Designing a minibinder for an LpdD-like protein

The target was an LpdD-like chaperone-like domain-containing protein from Bacillota.

Target sequence: MFRIGFVDTLPGKEPIYLTMNAESIRRVEACAGTGRHVVRAAATVTPDGVIVELLGGERPHVGAVALGMPRPSLEDPSRVSSNVAVVPVLGHKDDEVARPAAARAAQELNRIVVVVAGLHVDRAGPDDIKLLVKNAGTALDRLIELVRQASGGSAC

Starting binder: RVAVVDLLGVRVTLDVRGDSVRVTVRDEESGEAFGFIQLLDGQPALVKVSQYRSLTEFELDENNRLTITVTRYDDEDDRRPRRVSRAVVDLDAV

The predicted pose of the binder on its target:
Amino acid sequence: MFRIGFVDTLPGKEPIYLTMNAESIRRVEACAGTGRHVVRAAATVTPDGVIVELLGGERPHVGAVALGMPRPSLEDPSRVSSNVAVVPVLGHKDDEVARPAAARAAQELNRIVVVVAGLHVDRAGPDDIKLLVKNAGTALDRLIELVRQASGGSAC
Amino acid sequence: RVAVVDLLGVRVTLDVRGDSVRVTVRDEESGEAFGFIQLLDGQPALVKVSQYRSLTEFELDENNRLTITVTRYDDEDDRRPRRVSRAVVDLDAV
């Protein structure tokens, strides 16, 4: 908490003080899975939005970025829906994880969210991909809960 | 230099300036809009935009041809594509 004060030079008047709380940037993280299928979800929480990294497997990387923007659902205004823009790094399919993650996080938090996703295991079969996607969803669930709790923390 | 493409109730505006294009995606049913700037540097690119009951995909090839694909859904939670429409725009000809 910062106090910023200035003094009114007029006689007989009380000084005017401005109290400004420094808005904090919080960092939280969560993990899911084991071994080479571990996925880490990390967030930097700002007053206006959330920056998320969703990385995992044997070679975490930058495979896609998605921007989720919350809005009231037009079908049910009491619910939050979202718009999402996503850009894959060509040759990667991480946009298939980043887009739904950004949509969900923006909806659940009612905040602008950016997700960078990169999940990889060497010589992945279909079961490896399914497990990475499942672990990413679980890690994201845990991350969203930590963001809602209004404090820093780790669930790794 | 501006082109406008209407696909399934999504209006795409392409404003080509020098070596970039400013893309605006407006869902005419909801009135929502999204915009981005894409460099035209000979590298392929892909952008996807999900809006009200729609997914708009932008695929740029190395020859400045932009393929725009709109998929429209029956409701906000439906992931089954109901209608698809596509256009190809030569950005050098805008």

Everything said here about structures and binding came from computational prediction, not from measurement.

The first variant changed the binder's Glu32 to Tyr and Leu46 to Ile, on neighboring strands. Glu32 had formed a salt bridge with the target's Arg71 and a hydrogen bond with its Asn83, while Leu46 had rested on target Pro88. The pair seemed to enhance predicted affinity and became the reference, the design to beat. Tyr32 gave up both polar bonds but still lay against Arg71, and Ile46 reached target Leu90 as well as Pro88. The extra nonpolar contact may have helped, though neither substitution was tested alone.

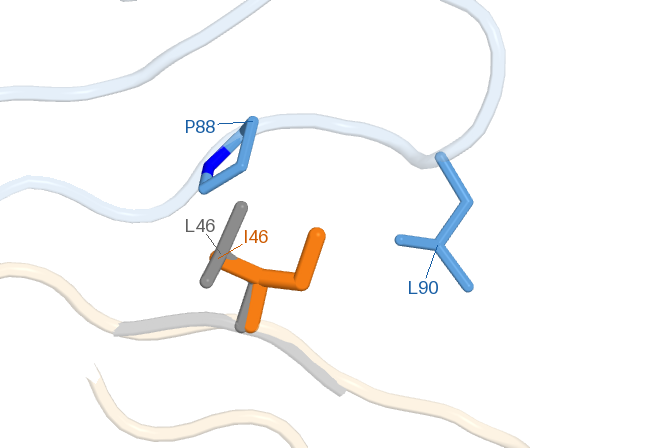
Leu46 to Ile beside target Pro88 and Leu90, with the old side chain gray, the new one orange and target residues blue. The close-ups each come from a single predicted structure, whose polar contacts are dashed; the text goes by what most predictions agree on, which may be fewer bonds.

Next came two loop substitutions, Tyr52 to Met and Asp75 to Tyr. Tyr52 had touched the target's Leu74 and Glu75, and binder Asp75 had sat near that same negatively charged glutamate. The pair was evaluated for its effect on binding, and the computed call was unfavorable. Met52 met target Arg71, Leu74 and Asn83, while Tyr75 only grazed Glu75. The binder's Glu76 also lost its salt bridge to Arg71, which perhaps outweighed any relief from charge repulsion.

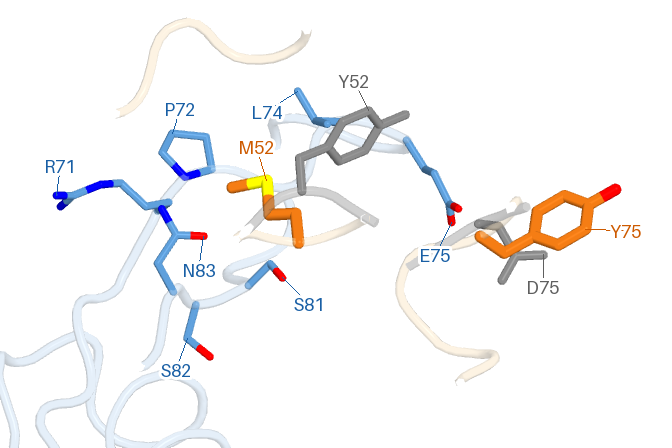
Tyr52 to Met and Asp75 to Tyr, near target Arg71, Leu74, Glu75 and Asn83.

On the strands, Phe34 to Leu was paired with Ser50 to Pro. Phe34 had covered target Met69 and Ala85. Ser50 had made a backbone hydrogen bond with target Val84 and another hydrogen bond with target Arg99. So here was the deal: this variant was predicted to bind far worse. It could not be placed reliably on the target. Proline lacks an amide hydrogen and plausibly disrupted the strand pairing, although the smaller Leu34 may have contributed.

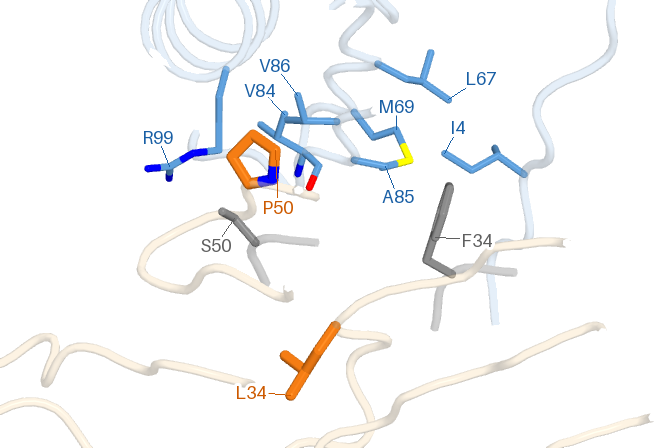
Ser50 to Pro and Phe34 to Leu, overlaid on the earlier pose near target Met69, Val84, Ala85 and Arg99.

Ser50 to Tyr was then tried alone, replacing that same partner of Val84 and Arg99. It appeared to raise modelled affinity and was carried forward. Tyr50 kept the backbone bond and laid its ring against target Val84, Val86 and Arg99. Covering the valines and the long arginine side chain probably repaid the loss of the serine's bond to Arg99, and of binder Glu76's hydrogen bonds to target Ser73 and Glu75.

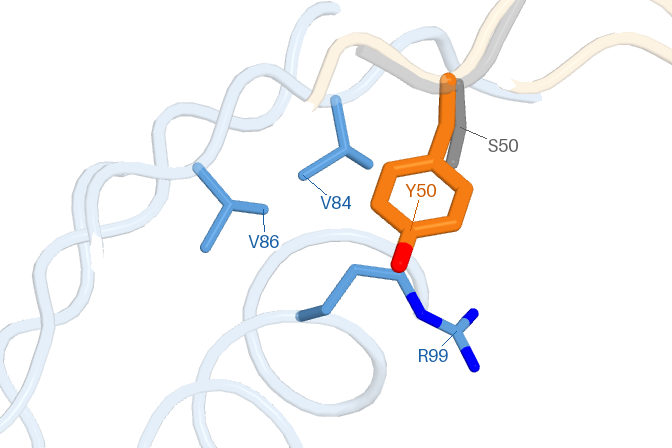
Ser50 to Tyr with target Val84, Val86 and Arg99.

The following variant combined Phe34 to Asn, Gln51 to Asp and Glu76 to Ala. On the target, Phe34 had touched Met69 and Ala85, Gln51 had touched Asn83, and Glu76 had bonded to Arg71 and Ser81. When binding was evaluated, the prediction was strongly unfavorable. Asn34 and Asp51 both hydrogen-bonded to Asn83, and Asp51 bridged to Arg71, but the Ala85 contact and Glu76's bonds were gone. The new polar bonds apparently could not make up for what was removed.

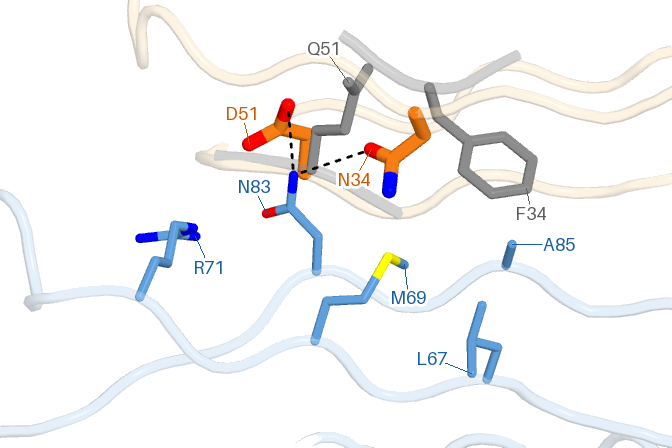
Phe34 to Asn and Gln51 to Asp, near target Met69, Arg71, Asn83 and Ala85.

Back in the loops, Tyr52 to Arg came with Glu76 to Pro. Tyr52 had leaned on the target's Arg71, Leu74 and Glu75, and Glu76 had held its Arg71 and Ser81. The upshot was much weaker predicted binding. No trustworthy arrangement of the complex emerged, so the new contacts were unknown. Adding a positive charge near Arg71 while removing a negative one was a plausible cause, as was proline's constraint on the loop.

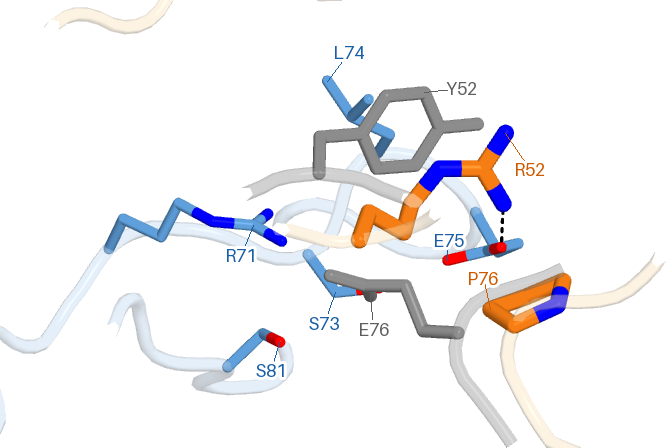
Tyr52 to Arg and Glu76 to Pro, with target Arg71, Leu74, Glu75 and Ser81.

Ile46 to Met and Gln51 to Ile both lay on the pairing strand. Ile46 had contacted target Pro88 and Leu90, and Gln51 target Asn83. Together they seemed to enhance computed affinity, giving a new reference. Met46 kept only Pro88, Ile51 stayed against Asn83, and binder Tyr52 gained a backbone hydrogen bond to that asparagine. Isoleucine favors strands and may have steadied this one, but the credit belonged to the pair.

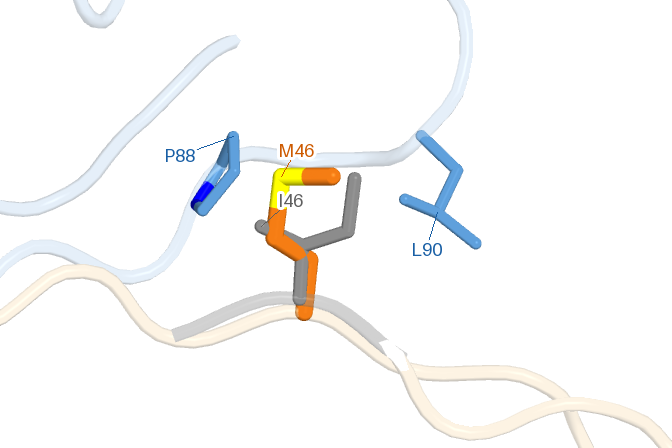
Ile46 to Met with target Pro88 and Leu90.

Then came Lys48 to Arg and Glu76 to Thr. Lys48, on the pairing strand, had made a backbone bond with target Val86 and a salt bridge with target Asp95, while Glu76 still held Arg71 and Ser81. The computed verdict on binding was strongly unfavorable. Arg48 preserved both of lysine's interactions, whereas Thr76 made no lasting contact. That pointed toward losing Glu76, despite a new salt bridge from binder Arg53 to target Glu75.

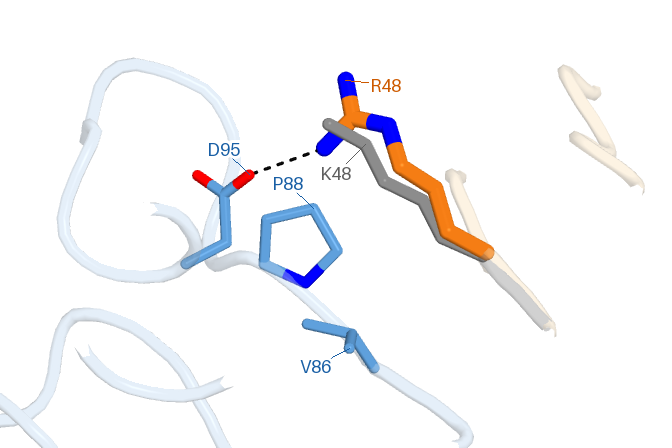
Lys48 to Arg with target Val86, Pro88 and Asp95.

Pro81 to Asp altered a binder loop residue with no stable target contact. Here was the deal with this one: it was expected to bind about the same, and the reference stayed. Asp81 found no partner either, which probably explained the indifference.

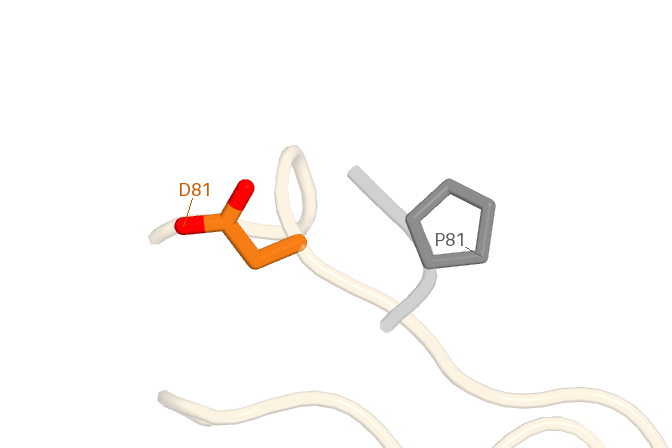
Pro81 to Asp, with the old binder overlaid on the new pose and no target residue close enough to draw.

Tyr50 to Ile was combined with Glu76 to Lys. Tyr50 had covered the target's Val84, Val86 and Arg99, and Glu76 had engaged its Arg71 and Ser81. These substitutions seemed to diminish predicted affinity sharply. Ile50 retained the backbone bond but no longer reached Val86, and Lys76 disengaged. Less coverage and a positive charge near Arg71 could both have hurt.

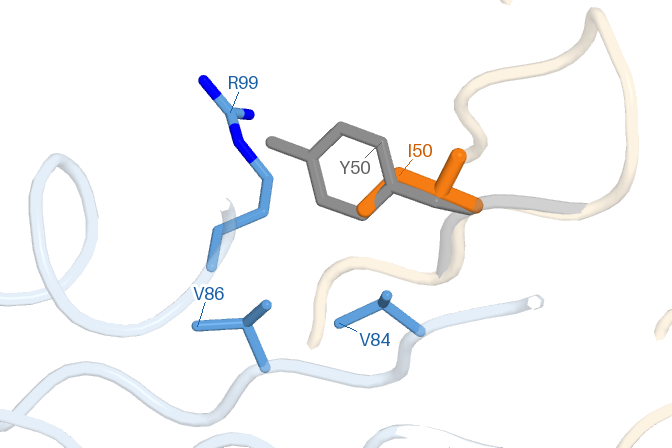
Tyr50 to Ile with target Val84, Val86 and Arg99.

Another variant carried Phe34 to Trp, Val47 to Ile and, in a binder loop, Arg79 to Trp. Phe34 had sat on target Met69 and Ala85, Val47 had brushed target Val86 and Val87, and Arg79 had been near the like charge of target Arg99. Its effect on binding was modelled, and the call was unfavorable. Trp34 added target Leu67, Asn83 and Val84, Ile47 met Val87, and Trp79 met Arg99. However, binder Tyr52 lost its contact with target Arg71 and its hydrogen bond to target Glu75, so the added bulk may have shifted the fit.

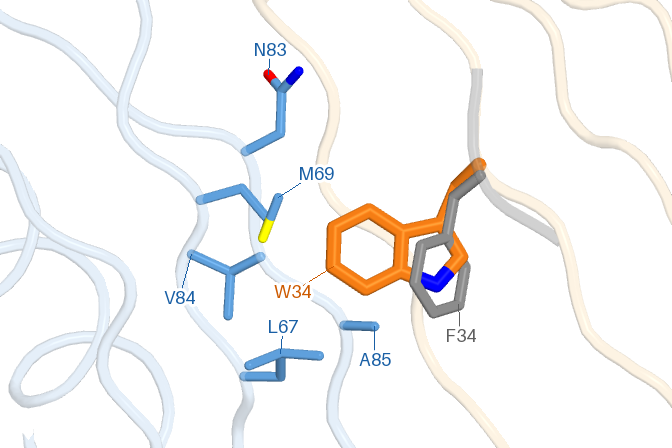
Phe34 to Trp with target Leu67, Met69, Asn83, Val84 and Ala85.

Tyr32 to Lys, Val47 to Phe and Val49 to Tyr were all strand substitutions. Tyr32 had lain against target Arg71, while the valines had only skimmed the target strand from Val84 to Val87. The story here was far worse predicted binding. Phe47 and Tyr49 settled on target Val87 and Ala85, but Lys32 left Arg71, and binder Tyr52 again lost its bond to Glu75. Repulsion between lysine and arginine, or crowding by the new rings, might have been responsible.

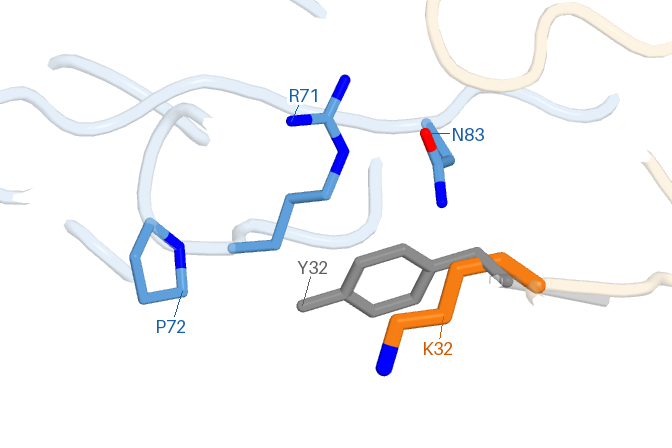
Tyr32 to Lys with target Arg71, Pro72 and Asn83.

Lys48 to Met and Glu76 to Ser replaced the salt-bridge partners of target Asp95 and Arg71, respectively. They appeared to reduce modelled affinity greatly. Met48 kept the backbone bond and touched target Val86, Pro88 and Asp95, while Ser76 had no steady partner. Neither that packing nor a bridge from binder Arg53 to target Glu75 seemed to replace the two lost charge pairs.

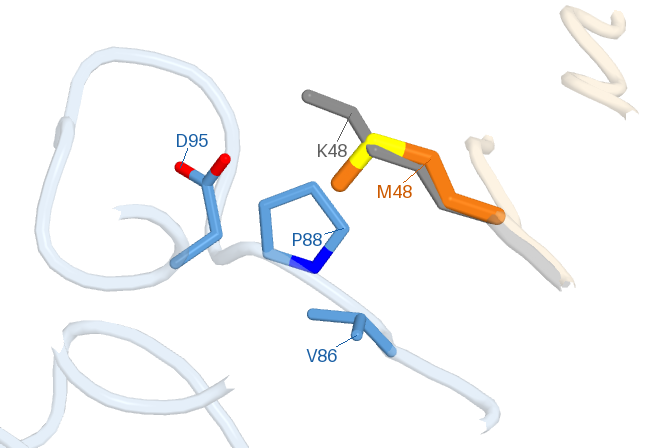
Lys48 to Met with target Val86, Pro88 and Asp95.

Gly35 to Glu and Arg82 to Val, on binder strands, were joined by Ala93 to Arg in a loop. None of the old residues had consistently touched the target. The trio was evaluated for binding, the predicted call was favorable, and it became the reference. The new residues made no steady contacts either, but binder Glu76 gained hydrogen bonds to target Ser73 and the backbone of target Leu74. The effect may have been indirect, and the contacts did not reveal how it arose.

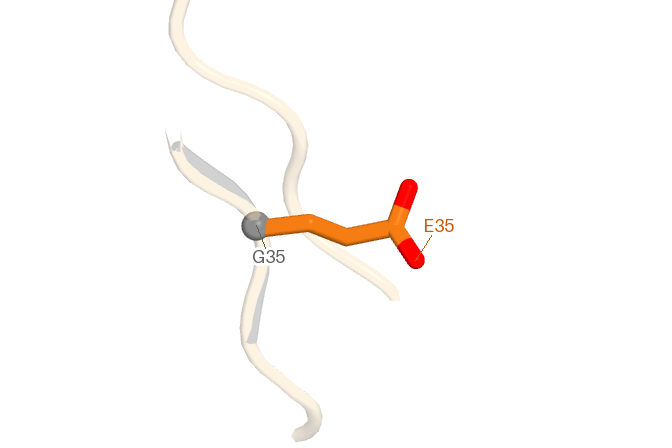
Gly35 to Glu, with no target residue close enough to draw.

Pro44 to Ile, in a loop, accompanied Val47 to Leu and Ile51 to Thr. On the target, Pro44 had grazed Leu90, Val47 had brushed Val86 and Val87, and Ile51 had rested on Asn83. So here was the deal: computed binding was far weaker. Ile44 engaged Leu90, Leu47 remained marginal, and Thr51 stayed on Asn83. Meanwhile, binder Tyr32 came off target Arg71, and binder Phe34 off target Met69 and Ala85, suggesting a costly displacement of both rings.

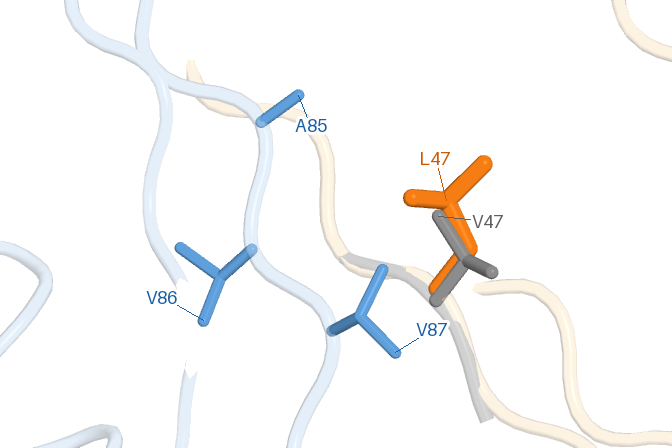
Val47 to Leu with target Ala85, Val86 and Val87.

The best design therefore carried Glu32 to Tyr, Gly35 to Glu, Leu46 to Met, Ser50 to Tyr, Gln51 to Ile, Arg82 to Val and Ala93 to Arg. It was predicted to bind far better than the start, with a confidently modelled interface.

Final binder: RVAVVDLLGVRVTLDVRGDSVRVTVRDEESGYAFEFIQLLDGQPAMVKVYIYRSLTEFELDENNRLTITVTRYDDEDDRRPVRVSRAVVDLDRV

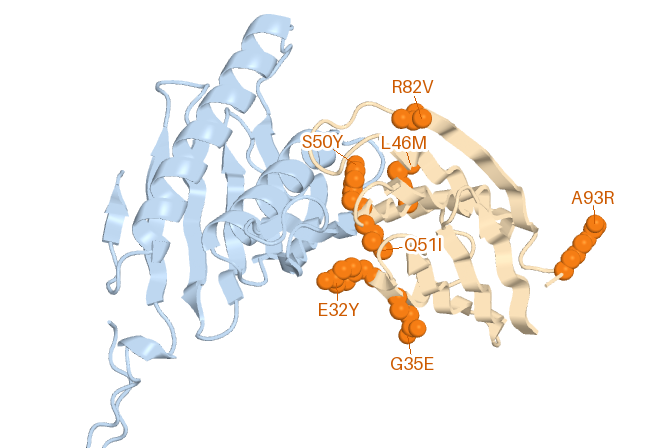
The final complex, with the target pale blue, the binder pale orange and side chains differing from the start as orange spheres.

Overall, the predictions favored a binder strand whose backbone, at positions 48 and 50, paired with target Val86 and Val84. Along it they favored tyrosine at 50, the only gain isolated to one substitution, lysine at 48 facing target Asp95, and nonpolar side chains at 46 and 51. Around it they favored Phe34 over target Met69 and Ala85, with Tyr32, Tyr52 and the negative Glu76 gathered at target Arg71.

They disfavored every variant that replaced Glu76, although it was never changed alone. With the same caution, they argued against proline in the pairing strand, positive charges near Arg71, and extra bulk at binder positions 34, 47 and 49. Added contacts often failed to improve predicted binding when they came at the expense of these aromatic contacts and salt bridges.